The target was a putative pterin-4-alpha-carbinolamine dehydratase from Actinomycetota.

Target sequence: MSTLDDDAVASALAGLAWEREGNELVKTVKLKDFAQAMRFVNAVAEAAEAANHHPDISISWNTVRLQLSTHSAGGITQKDLDLARRIDGLG

Starting antibody Fv, numbered sequentially along each chain: VH: EVQLVQSGAEVKKPGSSVKVSCKASGGTFNRYAISWVRQAPGQGLEWMGGYIPILKTANYAQKFQGRVTITADESTSTAYMELSSLRSEDTAVYYCARGGDHDNLLLSPLPLDFAYWGQGTLVTVSS VL: DIQMTQSPSSLSASVGDRVTITCRASQSIFYFLNWYQQKPGKAPKLLIYDASNLQSGVPSRFSGSGSGTDFTLTISSLQPEDFATYYCQQDLQWPYTFGQGTKLEIK

In silico complex, binder last:
């Protein structure tokens, strides 16, 4: 899987609720409380398992930060963008 | 008003398969997961799995993994549950169920709190 | 899997009684606990979602409480139509699991 160039990533991000930080796609979601943050993370986990592609997940109280990158490719690939789009369907 | 209408009762022989349908009306079909829950005679409720339209995939309880297939046809707003290699222990009422309409739309694709239920489909497996 | 254990498995009560049914989870499920009522030959009916929220159309004599692992369904003044089997269910994570049920019978 090869990395996407900067223009391809920028074009794809125009339709997504994710931002680029270096070689990663990043999304931050604030939930009502810690319990809802945990349930949202469980939903993300289901999407990641279905895609066989997994984000880094950070939880701070009610705030969930998701980071997507393809470490084996050293950057952002179509797998990252595809999973990002699916996660946007969750909210 | 959300309504779930299931296909009729079936009598099956061991080793065969059954496919139960669940037609949804009165709501947005592809925003909500459809779960399947069964109840053997005189027993409690058992979640079998669910279809998640936004992910276009299903997840299954491990007990049924490999024997159950849950699918959906968005054009007809119909979910399906197929259970193969039937045994007498699979005799049960099979329900489809959908989550409620809550304030938080973020969670509506998840197979949560079963607010809406189909009428149930009795599947009898006998030799 | 998260195991859900209800107590009691059955009980007898009279119209007008206050009835309490408990549900215990094998691990914390926060407040992600739902309660259902089921009458013979009928599909279950959602009563309480997220431990304490009354579902639309459900009489106010039903209430739920608890968080973590210990949850309670209370019927403040039992009515004839309340004789049924009651189930708790967690929806924190797959596989979703139900308690074994509590049969509420007329005394």
């Amino acid at each position: 899987m090869s990395t996407l160039d900067d223009d391809a990533v920028a074009s794809a991000l125009a339709g997504l609720a994710w931002e680029r930080e270096g070689n990663e796609l990043v999304k931050t979601v604030k939930l009502k409380d810690f319990a809802q943050a945990m349930r949202f993370v469980n939903a993300v986990a289901e999407a990641a398992e279905a895609a066989n592609h997994h984000p880094d997940i950070s939880i701070s109280w009610n705030t969930v930060r998701l980071q997507l990158s393809t470490h084996s490719a050293g950057g952002i690939t179509q797998k990252d963008l595809d999973l990002a789009r699916r996660i946007d369907g969750l909210g | 008003e959300v309504q779930l209408v299931q296909s009729g009762a079936e009598v099956k022989k061991p080793g065969s398969s059954v496919k139960v349908s669940c037609k949804a009306s009165g709501g947005t079909f592809n925003r909500y997961a459809i779960s399947w829950v069964r109840q053997a005679p005189g027993q409690g409720l058992e979640w079998m799995g669910g279809y998640i339209p936004i992910l276009k995939t299903a997840n299954y309880a491990q007990k049924f993994q490999g024997r159950v297939t849950i699918t959906a046809d968005e054009s007809t707003s119909t979910a399906y549950m197929e259970l193969s290699s039937l045994r007498s222990e699979d005799t049960a009422v099979y329900y489809c169920a959908r989550g409620g309409d809550h304030d938080n739309l973020l969670l509506s694709p998840l197979p949560l709190d079963f607010a809406y239920w189909g009428q149930g489909t009795l599947v009898t497996v006998s030799s | 899997d998260i195991q859900m254990t209800q107590s009691p498995s059955s009980l007898s009560a009279s119209v007008g009684d206050r009835v309490t049914i408990t549900c215990r989870a094998s691990q914390s499920i926060f407040y992600f606990l739902n309660w259902y009522q089921q009458k013979p030959g009928k599909a279950p009916k959602l009563l309480i979602y997220d431990a304490s929220n009354l579902q639309s159309g459900v009489p106010s004599r039903f209430s739920g409480s608890g968080s973590g692992t210990d949850f309670t369904l209370t019927i403040s003044s039992l009515q004839p139509e309340d004789f049924a089997t009651y189930y708790c269910q967690q929806d924190l994570q797959w596989p979703y699991t139900f308690g074994q049920g509590t049969k509420l019978e007329i005394k």

All structures and binding effects here were computed rather than measured, and may be mistaken.

## Mutant 1: VH Pro109

The first change was p.Pro109Ala in CDR-H3, where the proline only grazed target Gly89. Introducing it was predicted to leave binding intact. The alanine found no steady partner and VH Leu106 lost target Gly91, so these contacts apparently mattered little. The starting antibody remained the working design.

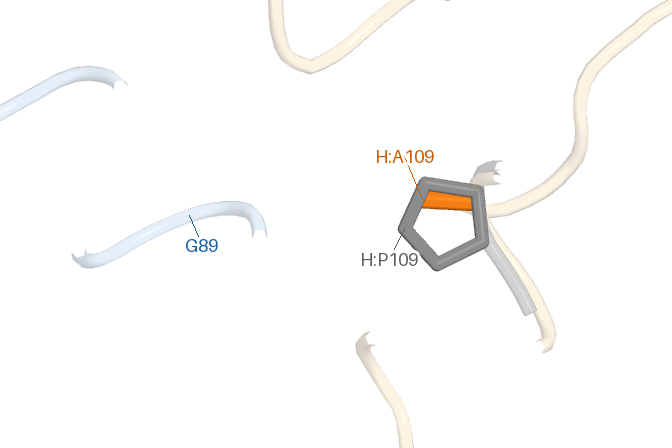
VH p.Pro109Ala near target Gly89, with the old side chain gray, the new one orange and target residues blue. Here and below, any dashes link polar atoms that lie close in one sampled model; only those that persist from model to model count as bonds in the text.

## Mutant 2: VH Leu110 and VL Phe30

VH p.Leu110Tyr replaced a leucine resting on target Ala43, and VL p.Phe30Gln replaced a ring lying against target Phe34, Ala35 and Met38. Relative to the working design, the pair made the predicted interaction far weaker. No reliable pose emerged. Crowding by tyrosine or a polar glutamine on a greasy patch could each have been responsible.

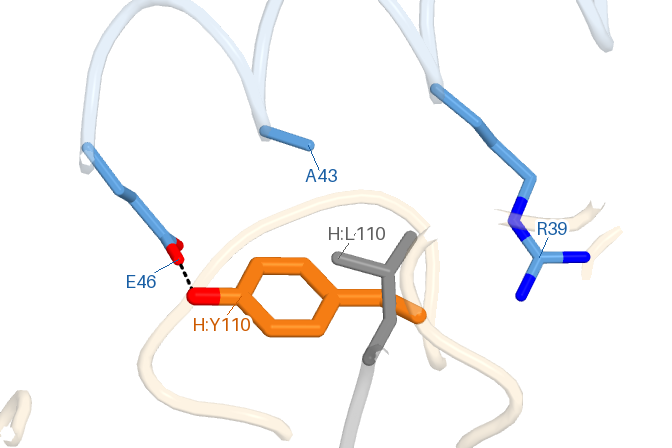
VH p.Leu110Tyr with target Arg39, Ala43 and Glu46.

## Mutant 3: VL Phe32

The CDR-L1 change p.Phe32Leu altered a residue touching target Ala35, Gln36 and Arg39. With it, the modeled complex was more stable. Leucine kept Ala35 and Arg39 but released Gln36. VH Leu110 took over target Leu90 from VH Leu106, and VL Gln93 reached target Asn42. The smaller side chain may have let the loops settle more comfortably. This became the working design.

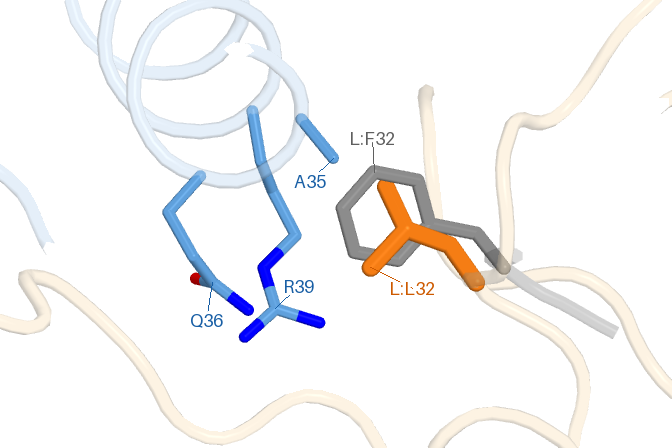
VL p.Phe32Leu with target Ala35, Gln36 and Arg39.

## Mutant 4: VL Tyr31 and Leu92

This mutant combined VL p.Tyr31Ser and p.Leu92Met. The tyrosine had hydrogen-bonded to target Asp33 and Gln36 while leaning on Asp33 and Ala35. The leucine had touched target Met38 and made a backbone hydrogen bond to Asn42. Modeling suggested that the pair greatly loosened binding, and gave no dependable pose. Serine probably lacked tyrosine's reach, though the methionine could also have contributed.

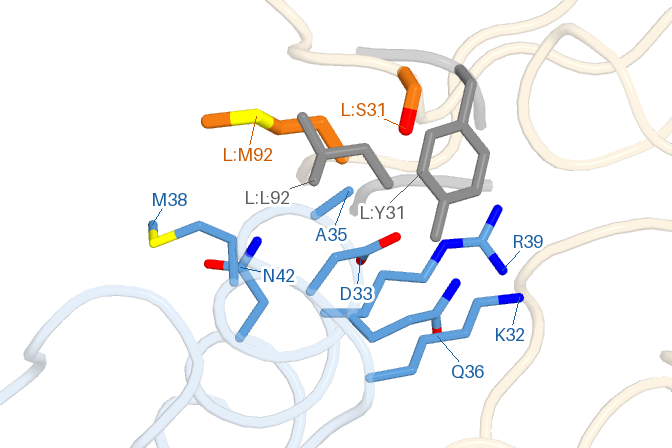
VL p.Tyr31Ser and p.Leu92Met with target Asp33, Ala35, Gln36, Met38 and Asn42.

## Mutant 5: VH Asn59 and VL Phe30

VH p.Asn59Asp, at a position skimming target Glu46, came with VL p.Phe30Met, over target Phe34, Ala35 and Met38. For this variant, predicted affinity declined. Methionine kept the ring's partners, but the aspartate put a negative charge near Glu46, and VH Leu110 lost target Leu90. Repulsion was a plausible cause, although the two changes were not separated.

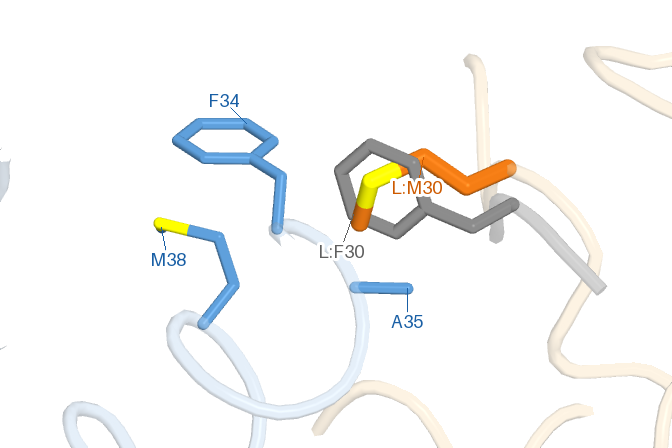
VL p.Phe30Met with target Phe34, Ala35 and Met38.

## Mutant 6: VL Phe30

VL p.Phe30Leu was a lone change to the ring covering target Phe34, Ala35 and Met38. Introducing it lowered predicted binding. Leucine held Ala35 and Met38 but missed Phe34, while VH Leu107 picked up target Arg39. The patch seemed to prefer a broad aromatic side chain.

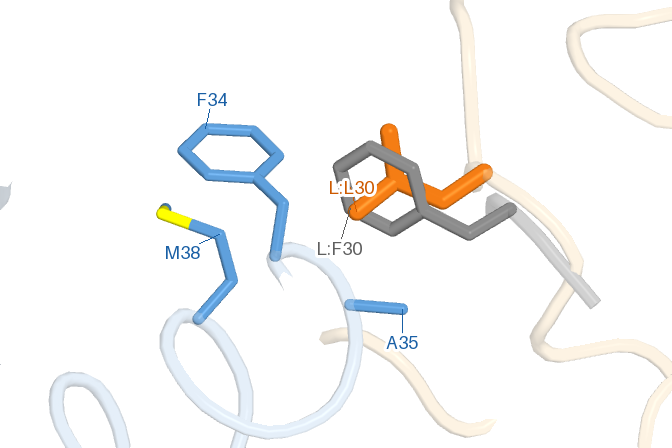
VL p.Phe30Leu with target Phe34, Ala35 and Met38.

## Mutant 7: VH Ser108 and VL Asp91

VH p.Ser108Val changed a residue with no lasting target contact, and VL p.Asp91Ala changed one salt-bridged to target Arg39. Together they made the computed interaction weaker than the working design's. Valine found no partner either, and alanine only brushed Arg39. Losing a polar partner for the arginine was the likelier cause, but was not isolated.

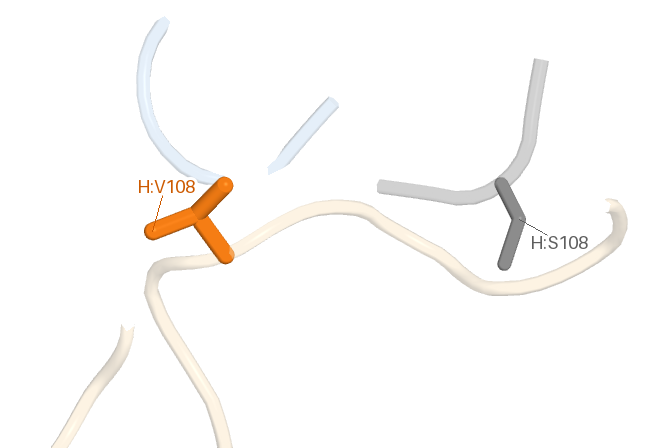
VH p.Ser108Val, with the old binder laid onto the new pose and no target residue close enough to draw.

## Mutant 8: VL Asp91

VL p.Asp91Thr removed the charge from the CDR-L3 residue paired with target Arg39. The complex was predicted to be about as stable as before. Threonine hydrogen-bonded to the arginine, suggesting that a well-placed neutral group could stand in for the salt bridge. The working design kept its aspartate.

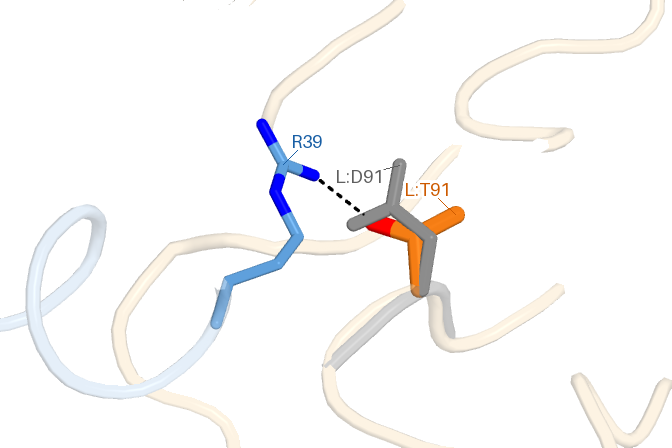
VL p.Asp91Thr with target Arg39.

## Mutant 9: VL Asp91

VL p.Asp91Ser put a smaller hydroxyl residue in place of the same salt bridge to target Arg39. The model suggested that this loosened binding, even though serine hydrogen-bonded to Arg39 through both side chain and backbone. The contacts did not explain the difference from threonine, whose branched shape may have held the hydroxyl more steadily.

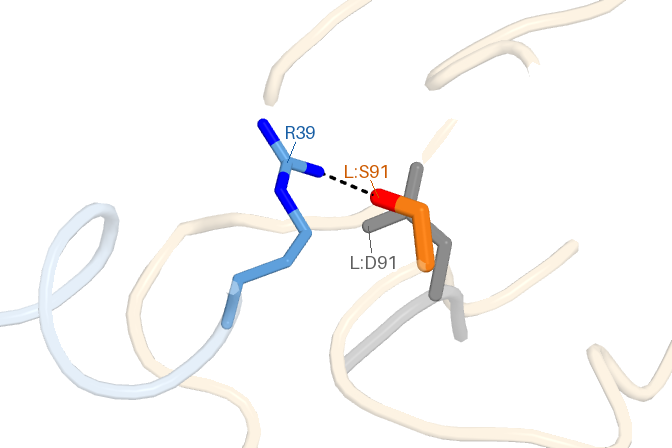
VL p.Asp91Ser with target Arg39.

## Mutant 10: VH Leu107 and VL Trp94

VH p.Leu107Glu replaced a leucine in glancing contact with target Gly91, and VL p.Trp94Tyr replaced a ring against target Glu46. For this variant, predicted affinity improved.

Glu107 lay against target Lys32, and their backbones formed a hydrogen bond, while Tyr94 stayed on Glu46. VH Pro109 gained target Leu31 and a backbone hydrogen bond to Arg39, which VH Leu112 released. CDR-H3 seemed to have found a better seat, perhaps helped by an acid near the lysine, but neither change was tested alone. Both entered the working design.

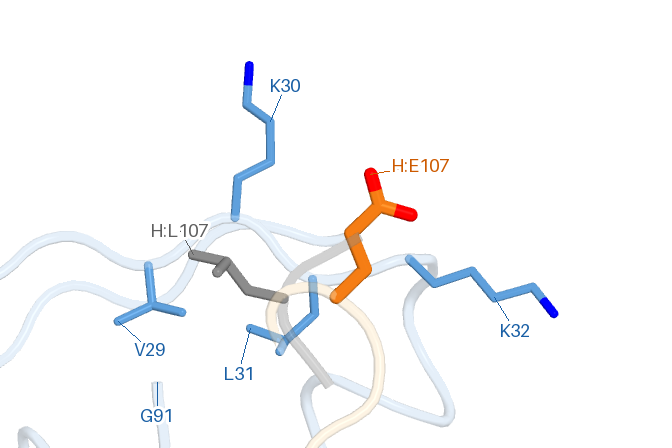
VH p.Leu107Glu with target Lys30, Leu31 and Lys32.

## Mutant 11: VH Pro109

VH p.Pro109Val revisited the proline, which now nestled against target Leu31 and Phe40 and made a backbone hydrogen bond to Arg39. Introducing valine was predicted to lower binding. It touched target Leu90 instead, and the backbone bond from VH Glu107 to target Lys32 disappeared. Proline, dispensable in the starting antibody, had probably come to support the loop's new arrangement.

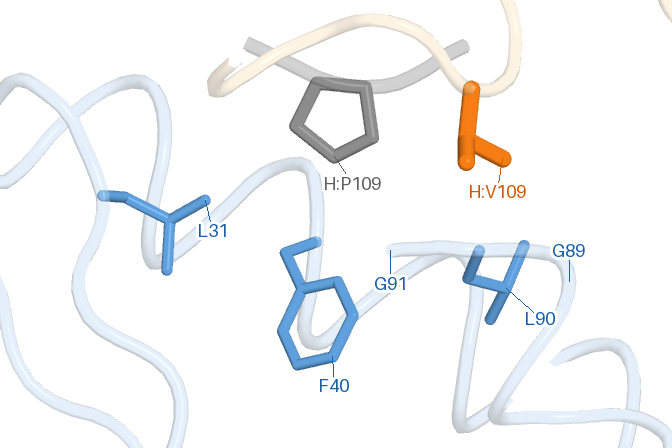
VH p.Pro109Val with target Leu31, Phe40 and Leu90.

## Mutant 12: VH His102

VH p.His102Tyr changed a CDR-H3 residue with no persistent target contact. Relative to the working design, it made the predicted interaction weaker. Tyrosine also stayed off the target, yet VH Glu107 lost its hold on target Lys32. The effect was presumably indirect, through the shape of the loop.

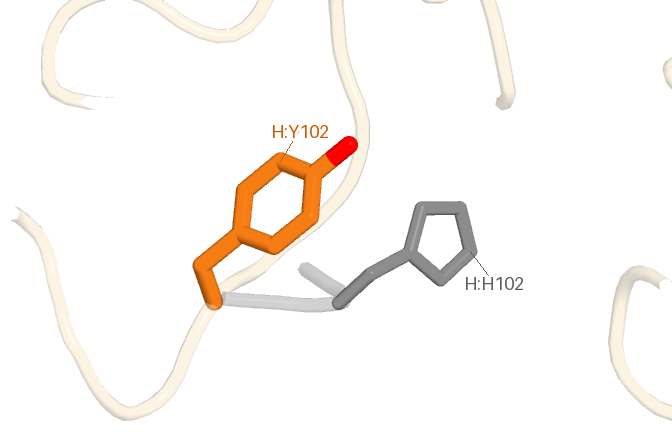
VH p.His102Tyr, with the old binder laid onto the new pose and no target residue near enough to show.

## Mutant 13: VH Ser108 and VL Tyr31

VH p.Ser108Tyr, at a position now touching target Gln36, was paired with VL p.Tyr31His, at the ring engaging target Asp33, Ala35 and Gln36. With both, the modeled complex was far less stable. Tyr108 still touched Gln36, but His31 retained only a hydrogen bond to Asp33. The shorter ring may have been inadequate, though added bulk at VH 108 could not be excluded.

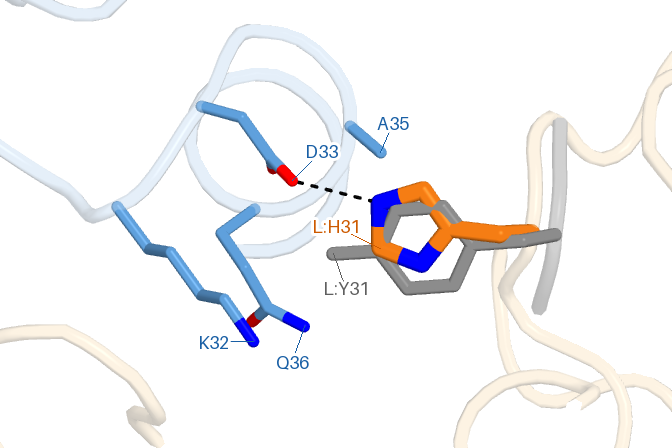
VL p.Tyr31His with target Asp33, Ala35 and Gln36.

## Mutant 14: VL Phe30

VL p.Phe30Pro was another change to the ring over target Phe34, Ala35 and Met38. The model suggested that it loosened binding sharply. Proline reached only Ala35. It covered even less of the patch than leucine had, and may also have strained the CDR-L1 backbone.

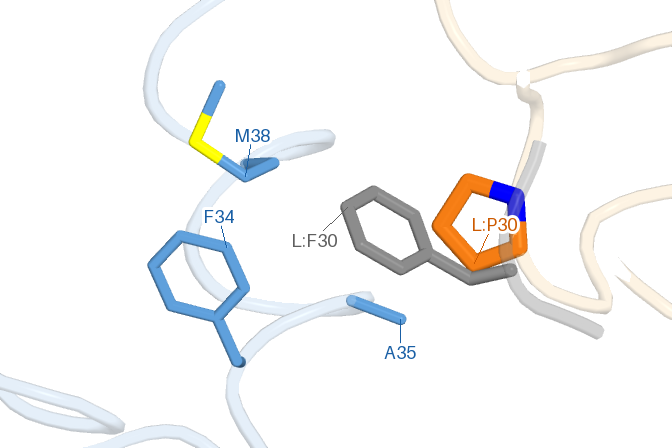
VL p.Phe30Pro with target Phe34, Ala35 and Met38.

## Mutant 15: VH Leu55

VH p.Leu55Ile reshaped a CDR-H2 side chain lying against target Arg86 and Leu90. Predicted affinity held roughly steady. Isoleucine kept Arg86 and traded Leu90 for Gly89, so this spot appeared to accept either hydrophobic shape. The working design retained leucine.

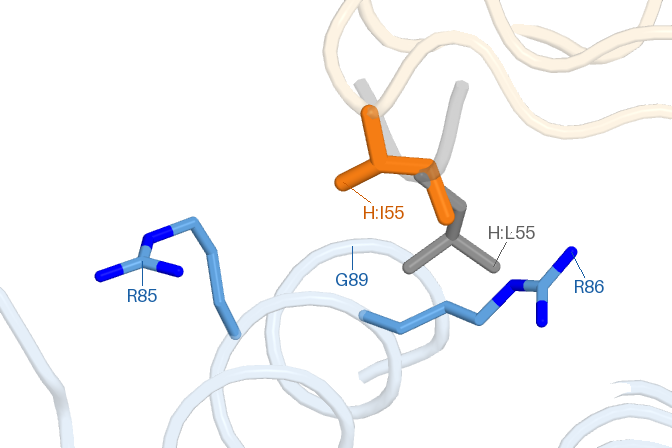
VH p.Leu55Ile near target Arg85, Arg86 and Gly89, with the old binder laid onto the new pose.

## Mutant 16: VH Pro109

VH p.Pro109Met put a long, flexible residue where proline met target Leu31, Phe40 and Arg39. Introducing it lowered predicted binding. Methionine merely skimmed target Gly89. VH Glu107 lost target Lys32 and VH Leu110 lost Leu90, although VH Leu112 regained Arg39. As with valine, hydrophobicity seemed no substitute for proline's constrained backbone.

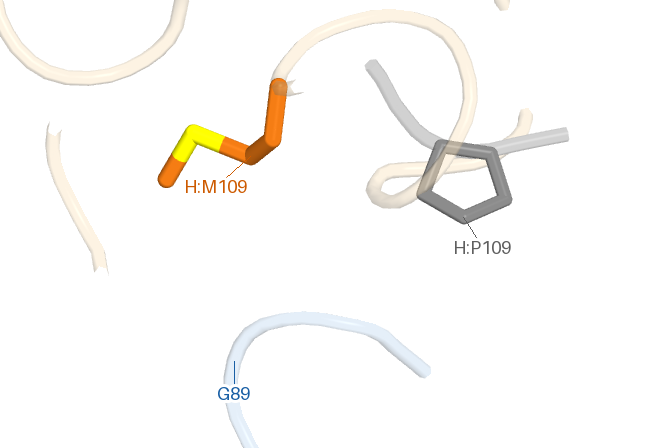
VH p.Pro109Met near target Gly89, with the old binder laid onto the new pose.

## Mutant 17: VH Ile54 and VL Tyr31

VH p.Ile54Val shortened a side chain resting on target Gly89, while VL p.Tyr31Ile replaced the ring bound to target Asp33, Ala35 and Gln36. The pair made the computed interaction much weaker, with no trustworthy pose. Isoleucine could not supply tyrosine's side-chain hydrogen bonds, a likely cause, but the valine's share was unknown.

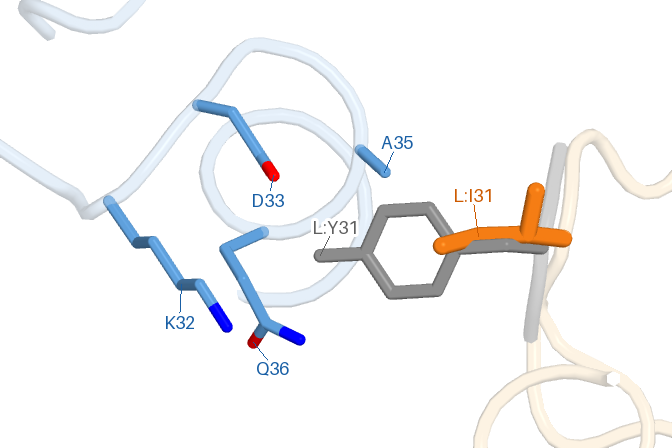
VL p.Tyr31Ile with target Asp33, Ala35 and Gln36, with the variant laid onto the earlier design's pose.

## Mutant 18: VH Thr57

VH p.Thr57Val swapped a hydroxyl for a methyl on a CDR-H2 residue in faint contact with target Ala47, Ala50 and Arg86. The complex was predicted to be more stable. Valine sat snugly against target Glu46, Ala47 and Ala50, and VL Asp91 gained a backbone hydrogen bond to target Arg39. The alanine-rich helix face probably suited a nonpolar neighbor. This change was kept.

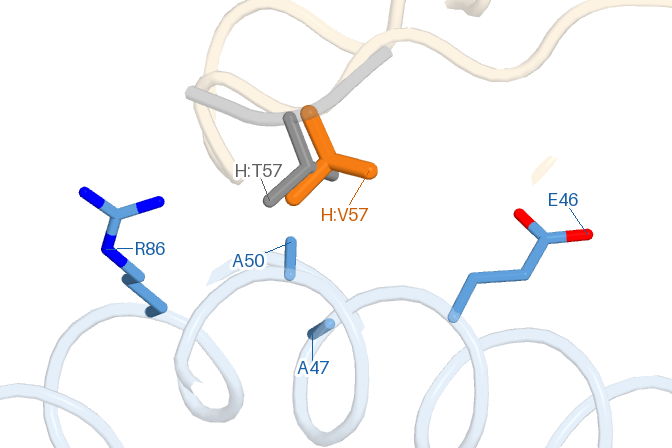
VH p.Thr57Val with target Glu46, Ala47, Ala50 and Arg86.

## What the predictions favored

Mutant 18 was the best design overall, carrying VH p.Thr57Val and p.Leu107Glu with VL p.Phe32Leu and p.Trp94Tyr. It was predicted to bind far better than the starting antibody, with moderate confidence in the modeled interface.

Final sequence: VH: EVQLVQSGAEVKKPGSSVKVSCKASGGTFNRYAISWVRQAPGQGLEWMGGYIPILKVANYAQKFQGRVTITADESTSTAYMELSSLRSEDTAVYYCARGGDHDNLLESPLPLDFAYWGQGTLVTVSS VL: DIQMTQSPSSLSASVGDRVTITCRASQSIFYLLNWYQQKPGKAPKLLIYDASNLQSGVPSRFSGSGSGTDFTLTISSLQPEDFATYYCQQDLQYPYTFGQGTKLEIK

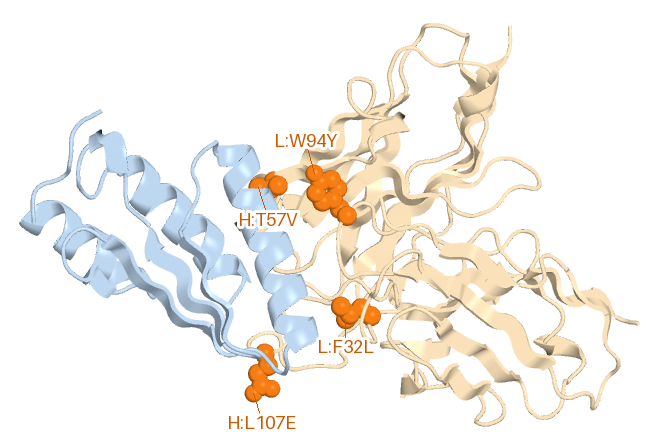
The final complex, with the target pale blue, the binder pale orange and side chains that differ from the start as orange spheres.

Along the target helix from Phe34 to Ala50, the predictions favored an aromatic ring at VL 30 over Phe34 and Met38, leucine at VL 32 beside Ala35, and valine at VH 57 against Ala47 and Ala50. Target Arg39 was best served by aspartate or threonine at VL 91. Tyrosine at VL 31 matched target Asp33 and Gln36, and every mutant lacking it fared far worse, though each carried a second change.

Elsewhere, the models favored VH Glu107 beside target Lys32, introduced together with VL Tyr94 against Glu46, and either leucine or isoleucine at VH 55 near target Arg86. They argued against shrinking VL Phe30, putting serine at VL 91 and, less certainly, placing an acid at VH 59 near target Glu46. Once CDR-H3 had engaged target Lys32, they also favored leaving VH Pro109 and His102 alone, even though the histidine had no steady contact with the target.